# A minibinder against the strands and loops of a DUF402 protein

The surface covered by this binder was a patch of β-strands and connecting loops on a DUF402 domain-containing protein from Streptosporangiaceae. It offered exposed backbone for hydrogen bonding and a group of nonpolar side chains, with lysines and acidic residues nearby.

Target sequence: MTEVRIVYRKYGGALHWNHPGHLLGEDQHGIWVKVPGGTIARKGEGPPVTLKATTIMLFPRDAWWTASFNCPPNKSEVYVDVTTVPEWRDGEVTMLDLDLDVIRMRDGRLILDDEDEFAEHQLLLNYPPSLITQAENTARWLLNAVGQRKEPFGEAHLQWLTKNP

Starting minibinder, 77 residues: MSARALRALLRFAADVGEPQRSRLIRDASGRRFEPAELSADGRWLIFKSRSGFAIVLDLRRKTYDRYRSDDREFNID

Co-folded model of the target and the binder:
């Protein structure tokens, strides 16, 4: 199984969440990666944490987000980060985290998270207006797509999950 | 968390200075936390709340960060 590195950064380049995953393959939606329960992650250079649940991640080729399809017991079933378009280089996928998250909870709730952090970082990190507009447009689109279970946020991940139950 | 509550937490963490485990914390702000956990290397002091987040203090840098804790387990050994 091919190991890859998943590396989120803040605007300006500071290391954010990072951890390994296992490359599964690709389809029309992008590149799929498995992050098994027990994977060790770090936030920047913070303490190591163990991710409890297995996650199937999707990295699109042309969209400003990354998606995580979480297995139980994780209470969020779909967690989508608004980011710059993921870029692959030498077994590593990298994107800038733009704060906003769209989350579908297993109990059915749809959440737009970290709007206050987004507002704060616009000032502290000096986001260009075009970046702000792109992040907001992406979040708005995601609220509709994730909430209505439009592909790839419906069943596209299931084929990748059954390969490693 | 307010800036005032954070400063109280950081002052409390500095006073505790415990390398292993601390008892139940009841600070001057009245906030309720699980007992703080200190990492084996003595660098990380972790306060978990019942609301699904944790405050992680970097005792070397004297900074803090907030973590979602509902799907994660800190490696303190």
């Amino acid at each position: 199984m091919t190991e890859v590195r998943i590396v989120y950064r803040k605007y300006g380049g500071a290391l954010h969440w990072n951890h390994p995953g296992h490359l599964l393959g690709e389809d029309q939606h992008g590149i799929w990666v498995k992050v098994p329960g027990g994977t060790i992650a770090r936030k920047g250079e913070g303490p190591p944490v163990t991710l409890k649940a297995t996650t199937i991640m999707l990295f699109p080729r042309d969209a400003w987000w990354t998606a995580s399809f979480n297995c139980p017991p994780n209470k969020s079933e779909v967690y989508v980060d608004v980011t710059t378009v993921p870029e692959w280089r030498d077994g590593e996928v990298t994107m800038l985290d733009l704060d906003l998250d769209v989350i579908r909870m297993r109990d059915g709730r749809l959440i737009l998270d970290d709007e206050d952090e987004f507002a704060e970082h616009q000032l502290l990190l000096n986001y260009p207006p075009s970046l702000i507009t792109q992040a907001e447009n992406t979040a708005r689109w995601l609220l509709n797509a994730v909430g209505q279970r439009k592909e790839p946020f419906g069943e596209a991940h299931l084929q990748w999950l059954t390969k490693n139950p | 968390m307010s800036a005032r509550a954070l400063r109280a937490l950081l002052r409390f963490a500095a006073d505790v200075g415990e390398p292993q485990r601390s008892r139940l914390i009841r600070d001057a702000s009245g906030r309720r936390f699980e007992p703080a956990e200190l990492s084996a290397d003595g660098r990380w002091l972790i306060f978990k709340s019942r609301s699904g987040f944790a405050i992680v203090l970097d005792l070397r840098r004297k900074t803090y960060d907030r973590y979602r804790s509902d799907d994660r387990e800190f490696n303190i050994d």

All structures and outcomes described here were computed, so they are plausible predictions that no measurement has confirmed.

In the starting model, the binder's fourth strand and its flanking loops ran alongside the target, with binder D71, E73 and N75 making backbone hydrogen bonds to target K52, T50 and P48, respectively. The binder's third strand lay against target W17 and K43, while its W44 and V56 met target P47. Each variant was made from the best design so far and compared with it, and every substitution was in the binder.

## The fourth strand

Compared with the starting design, the variant carrying E73→T showed a predicted loss of affinity. Threonine kept the backbone hydrogen bond to target T50, and binder R68 gained a salt bridge to target D113. These contacts did not explain the loss, and glutamate was retained.

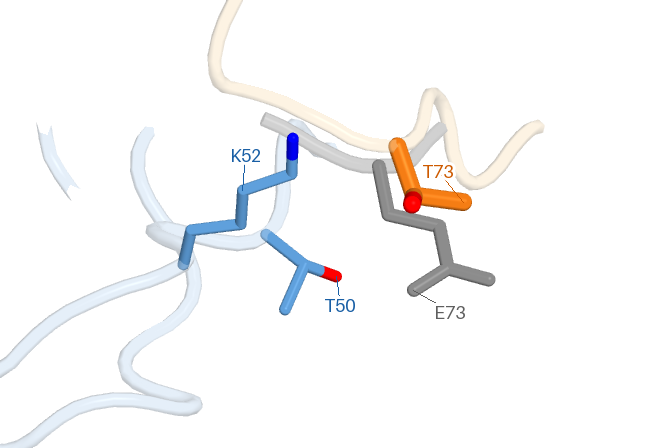
Binder E73→T beside target T50 and K52, with the old side chain in gray, the new one in orange and the target's residues in blue. The close-ups each come from a single predicted structure, whose polar contacts are dashed; the text goes by what most predictions agree on, which may be fewer bonds.

When F74→I was made, predicted binding stayed about where it was. Phenylalanine had rested against target P47 and V49, whereas isoleucine reached only P47. Elsewhere, binder R61 formed a salt bridge with target E45. The smaller hydrophobic group may have been sufficient, or the new bridge may have offset the lost contact. The substitution was not carried forward.

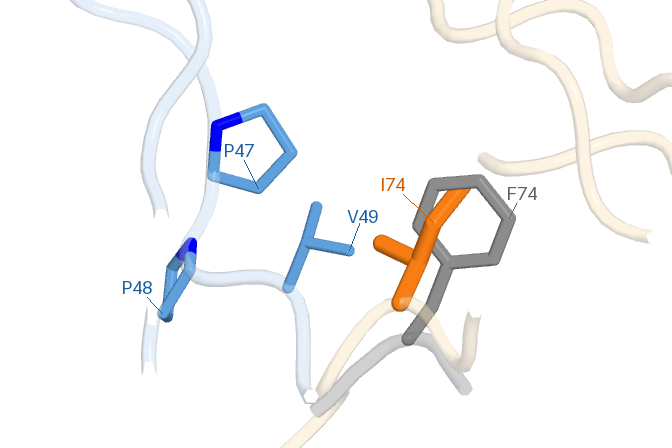
Binder F74→I with target P47, P48 and V49.

## Around target K43 and P47

For D65→R, the predicted consequence was much weaker binding. Aspartate had lain against target K43 and formed a salt bridge with it. With arginine, the binder could no longer be placed reliably on the target. A likely reason was the charge reversal, which put a positive side chain where the lysine had previously found a negative partner.

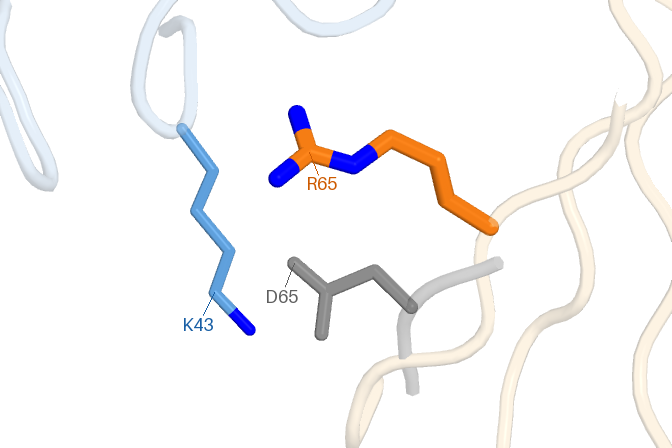
Binder D65→R near target K43, with the variant laid onto the earlier design's pose.

Against the still unchanged starting design, the V56→G variant showed a large loss of predicted affinity. Valine, on the second strand, had touched target P47, and the glycine variant had no dependable binding arrangement. Glycine lacks a side chain to meet a proline ring and also tends to destabilize β-strands, so both the contact and the binder's own sheet may have suffered. Valine stayed.

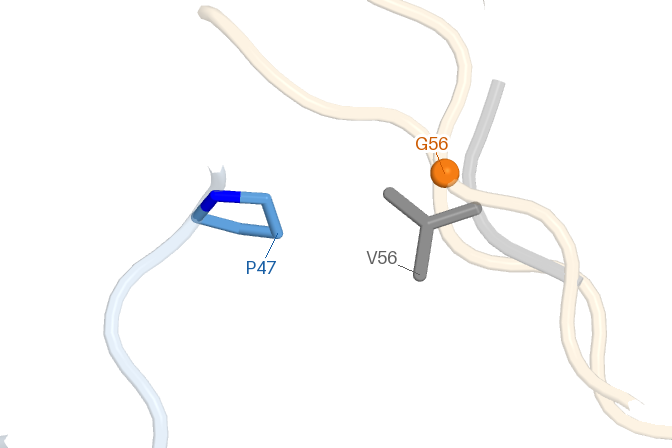
Binder V56→G with target P47.

## The third and fourth strands and their loops

With R72→I in place, predicted binding went up sharply. Arginine had stretched across target W17, V49 and L51, while isoleucine contacted only V49. Elsewhere, binder R61 and R68 gained salt bridges to target E45 and D113, respectively, binder D70 came against target K75, and binder D71 lost a hydrogen bond to target N74.

A nonpolar, β-branched residue probably suited both the strand and its hydrophobic surroundings better than a flexible, charged one, even though it touched less of the target. Each new salt bridge had already appeared in a variant that brought no gain, so neither was a convincing explanation alone. This variant became the best design so far.

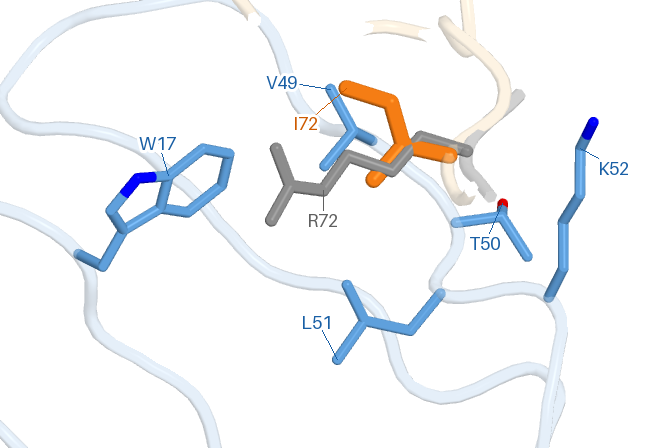
Binder R72→I among target W17, V49, T50, L51 and K52.

The next substitution was N75→D, and predicted binding held. Aspartate preserved the backbone hydrogen bond and the contact with target P48, but gave up asparagine's contact with target V49 and its hydrogen bond to target T50. Those interactions appeared dispensable here, although without a gain the design kept asparagine.

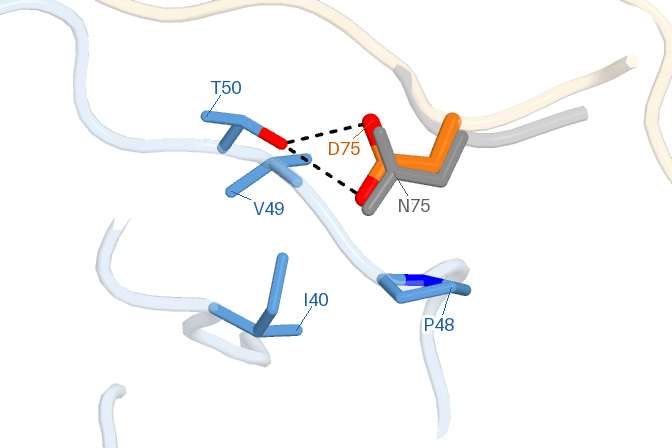
Binder N75→D with target I40, P48, V49 and T50.

Relative to the best design so far, the variant carrying R66→I showed a gain in predicted affinity. Both residues hydrogen-bonded to target K43 through their backbone, so the direct contact was unchanged. Binder R68 added a salt bridge to target D114, while target K75 lost its contact with binder D70 and its backbone hydrogen bond with binder D71. The benefit was probably indirect, perhaps because isoleucine favors the extended shape of the third strand. R66→I was carried forward together with R72→I.

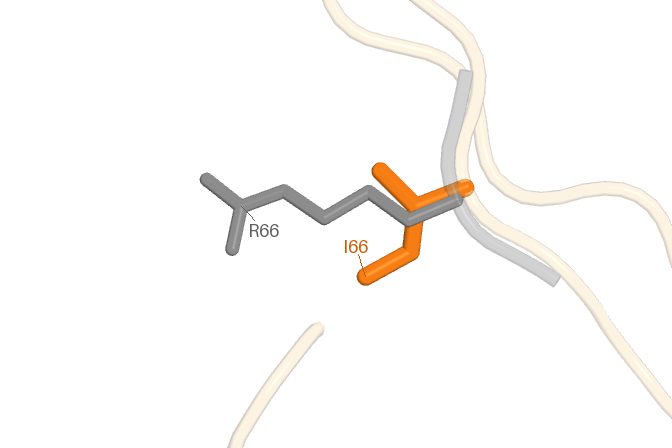
Binder R66→I, with no target residue close enough to be drawn.

When D71→N was added, modelled binding remained about the same. Asparagine kept the backbone pairing with target K52 and still leaned against target N74, but a hydrogen bond to the backbone of target A53 replaced the one to N74. This loop position did not seem to need a negative charge, and the variant was set aside.

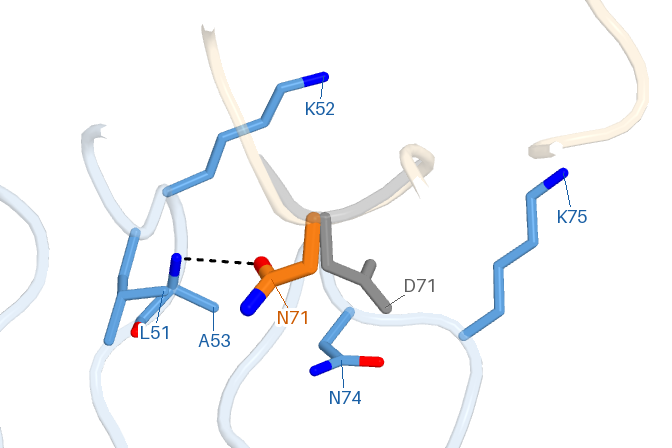
Binder D71→N with target L51, K52, A53, N74 and K75.

## The binder's N-terminal region and position 72

In the case of S2→T, predicted binding held steady. Neither serine nor threonine made a lasting contact with the target from this loop. A conservative exchange outside the interface had little obvious way to matter, and serine remained.

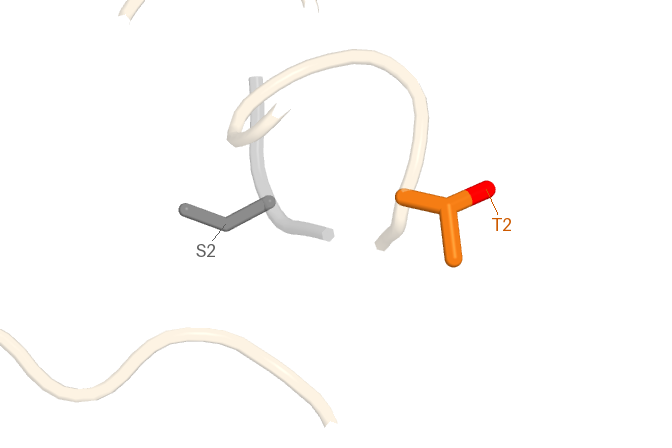
Binder S2→T, with the old binder laid onto the new pose and no target residue near enough to be drawn.

Compared with the best design so far, the I72→E variant lost predicted affinity. Glutamate still touched target V49 and also reached target W17, but binder R68 lost its salt bridge to target D113, and binder N75 lost contact with V49. Like arginine before it, glutamate touched more of the target than isoleucine did and fared worse. This suggested that a charge of either sign was costly beside these nonpolar residues.

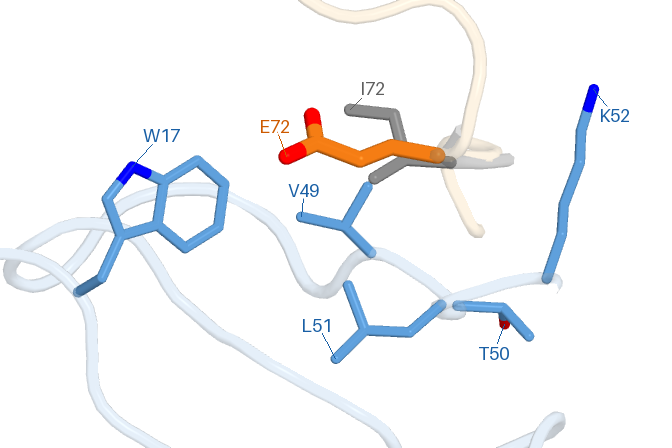
Binder I72→E among target W17, V49, T50, L51 and K52.

Making R7→A left computed binding essentially where it was. This position in the first helix had no persistent contact with the target as either arginine or alanine, which was consistent with the outcome. The substitution was not kept.

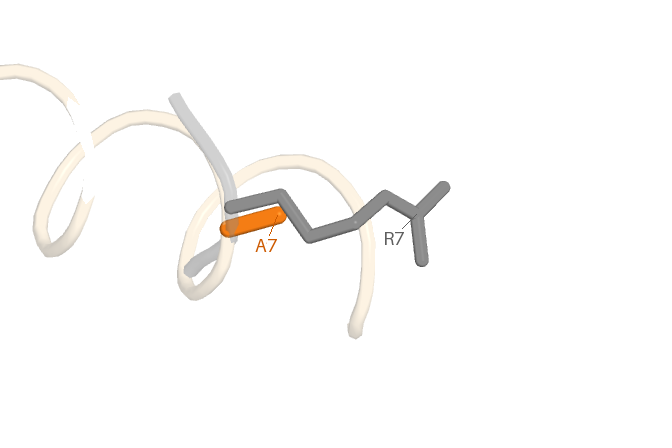
Binder R7→A, with no target residue within drawing range.

## The stretch from binder Y67 to I72

For D71→Y, the prediction was that binding held. Tyrosine preserved the backbone pairing with target K52 and exchanged aspartate's interactions with target N74 for contact with target L51. Binder R68 lost its salt bridges to target D113 and D114. Either the new nonpolar contact compensated, or those bridges contributed little. Aspartate was retained.

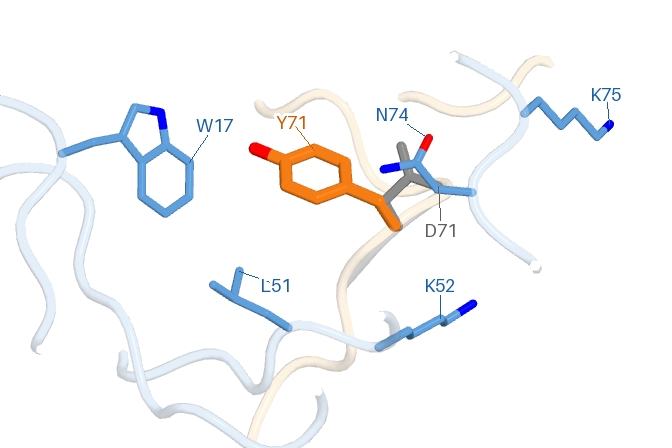
Binder D71→Y with target W17, L51, K52, N74 and K75.

Set against the best design so far, the variant carrying D70→Y showed lower predicted affinity. The backbone hydrogen bond to target K52 survived and tyrosine gained contact with target K75, while binder N75 no longer touched target V49. Removing a negative charge near the target's lysines may have cost more than the ring supplied, although aspartate had shown no salt bridge there.

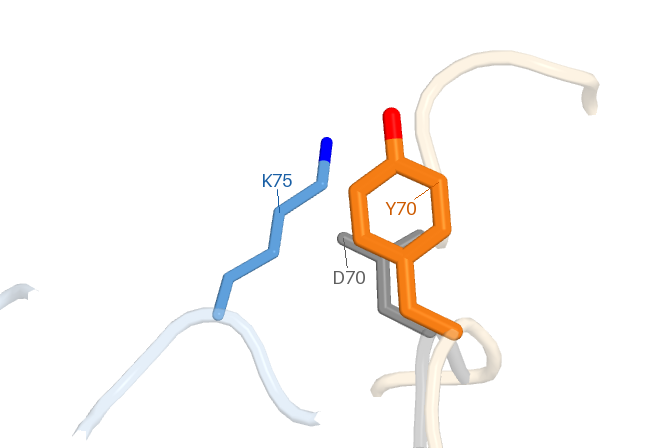
Binder D70→Y beside target K75.

When Y67→M was made in the best design so far, predicted binding fell steeply. Methionine contacted target W17 and K43, as tyrosine had. Binder D71 regained its hydrogen bond to the backbone of target K75, and binder R68 lost its bridge to target D114. These shifts hardly accounted for so large a drop. A flat aromatic ring may have fitted against tryptophan and lysine in a way that a flexible chain could not reproduce.

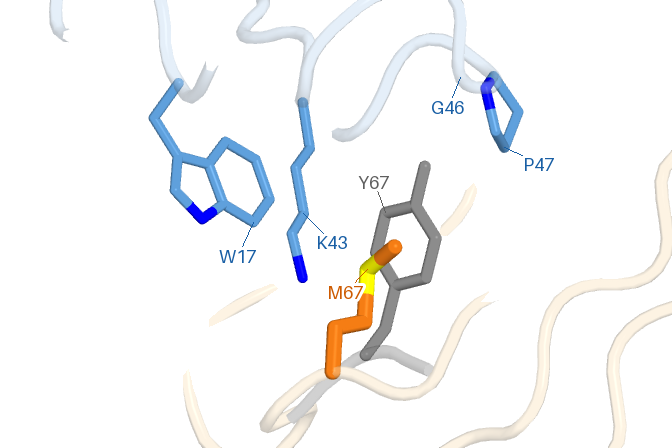
Binder Y67→M with target W17, K43, G46 and P47.

The predicted consequence of I72→A was weaker binding. Isoleucine had sat against target V49, whereas alanine only grazed target V49 through K52. Binder N75 lost its V49 contact and its hydrogen bond to target T50, and binder R68 lost its bridge to target D114. Taken with arginine and glutamate, this suggested that the position needed hydrophobic bulk as well as a lack of charge.

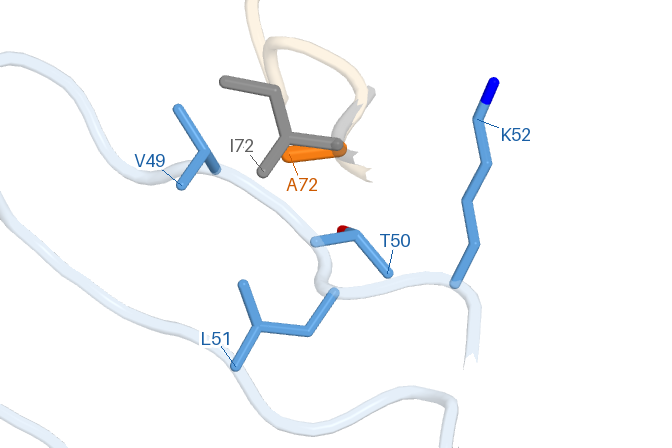
Binder I72→A with target V49, T50, L51 and K52.

## What the target wanted from a binder

The best design overall carried R66→I + R72→I. It was predicted to bind far better than the starting design, and its interface was modelled with confidence.

Final sequence: MSARALRALLRFAADVGEPQRSRLIRDASGRRFEPAELSADGRWLIFKSRSGFAIVLDLRRKTYDIYRSDDIEFNID

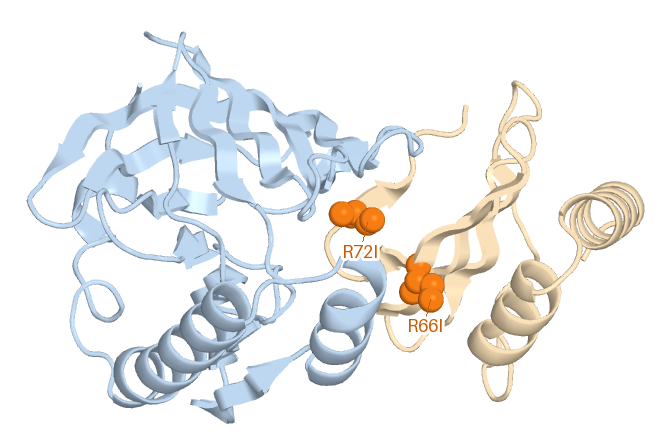
The whole final complex, with the target in pale blue, the binder in pale orange and the side chains from R66→I + R72→I as orange spheres.

The predictions favored a binder that paired its backbone with target P48, T50 and K52 and supported that pairing with a few well-matched side chains. These were an acidic residue at binder position 65 for target K43, an aromatic ring at 67 against target W17 and K43, valine at 56 against target P47, and a branched hydrophobic residue at 72 against target V49. Isoleucine was preferred to arginine at 66, probably for an indirect reason, and glutamate to threonine at 73, for no evident one.

Binder positions 2, 7, 71, 74 and 75 tolerated the substitutions tried. The predictions argued most strongly against a positive charge at 65, glycine at 56 and loss of the ring at 67, and they also disfavored tyrosine at 70 and a charged or very small side chain at 72.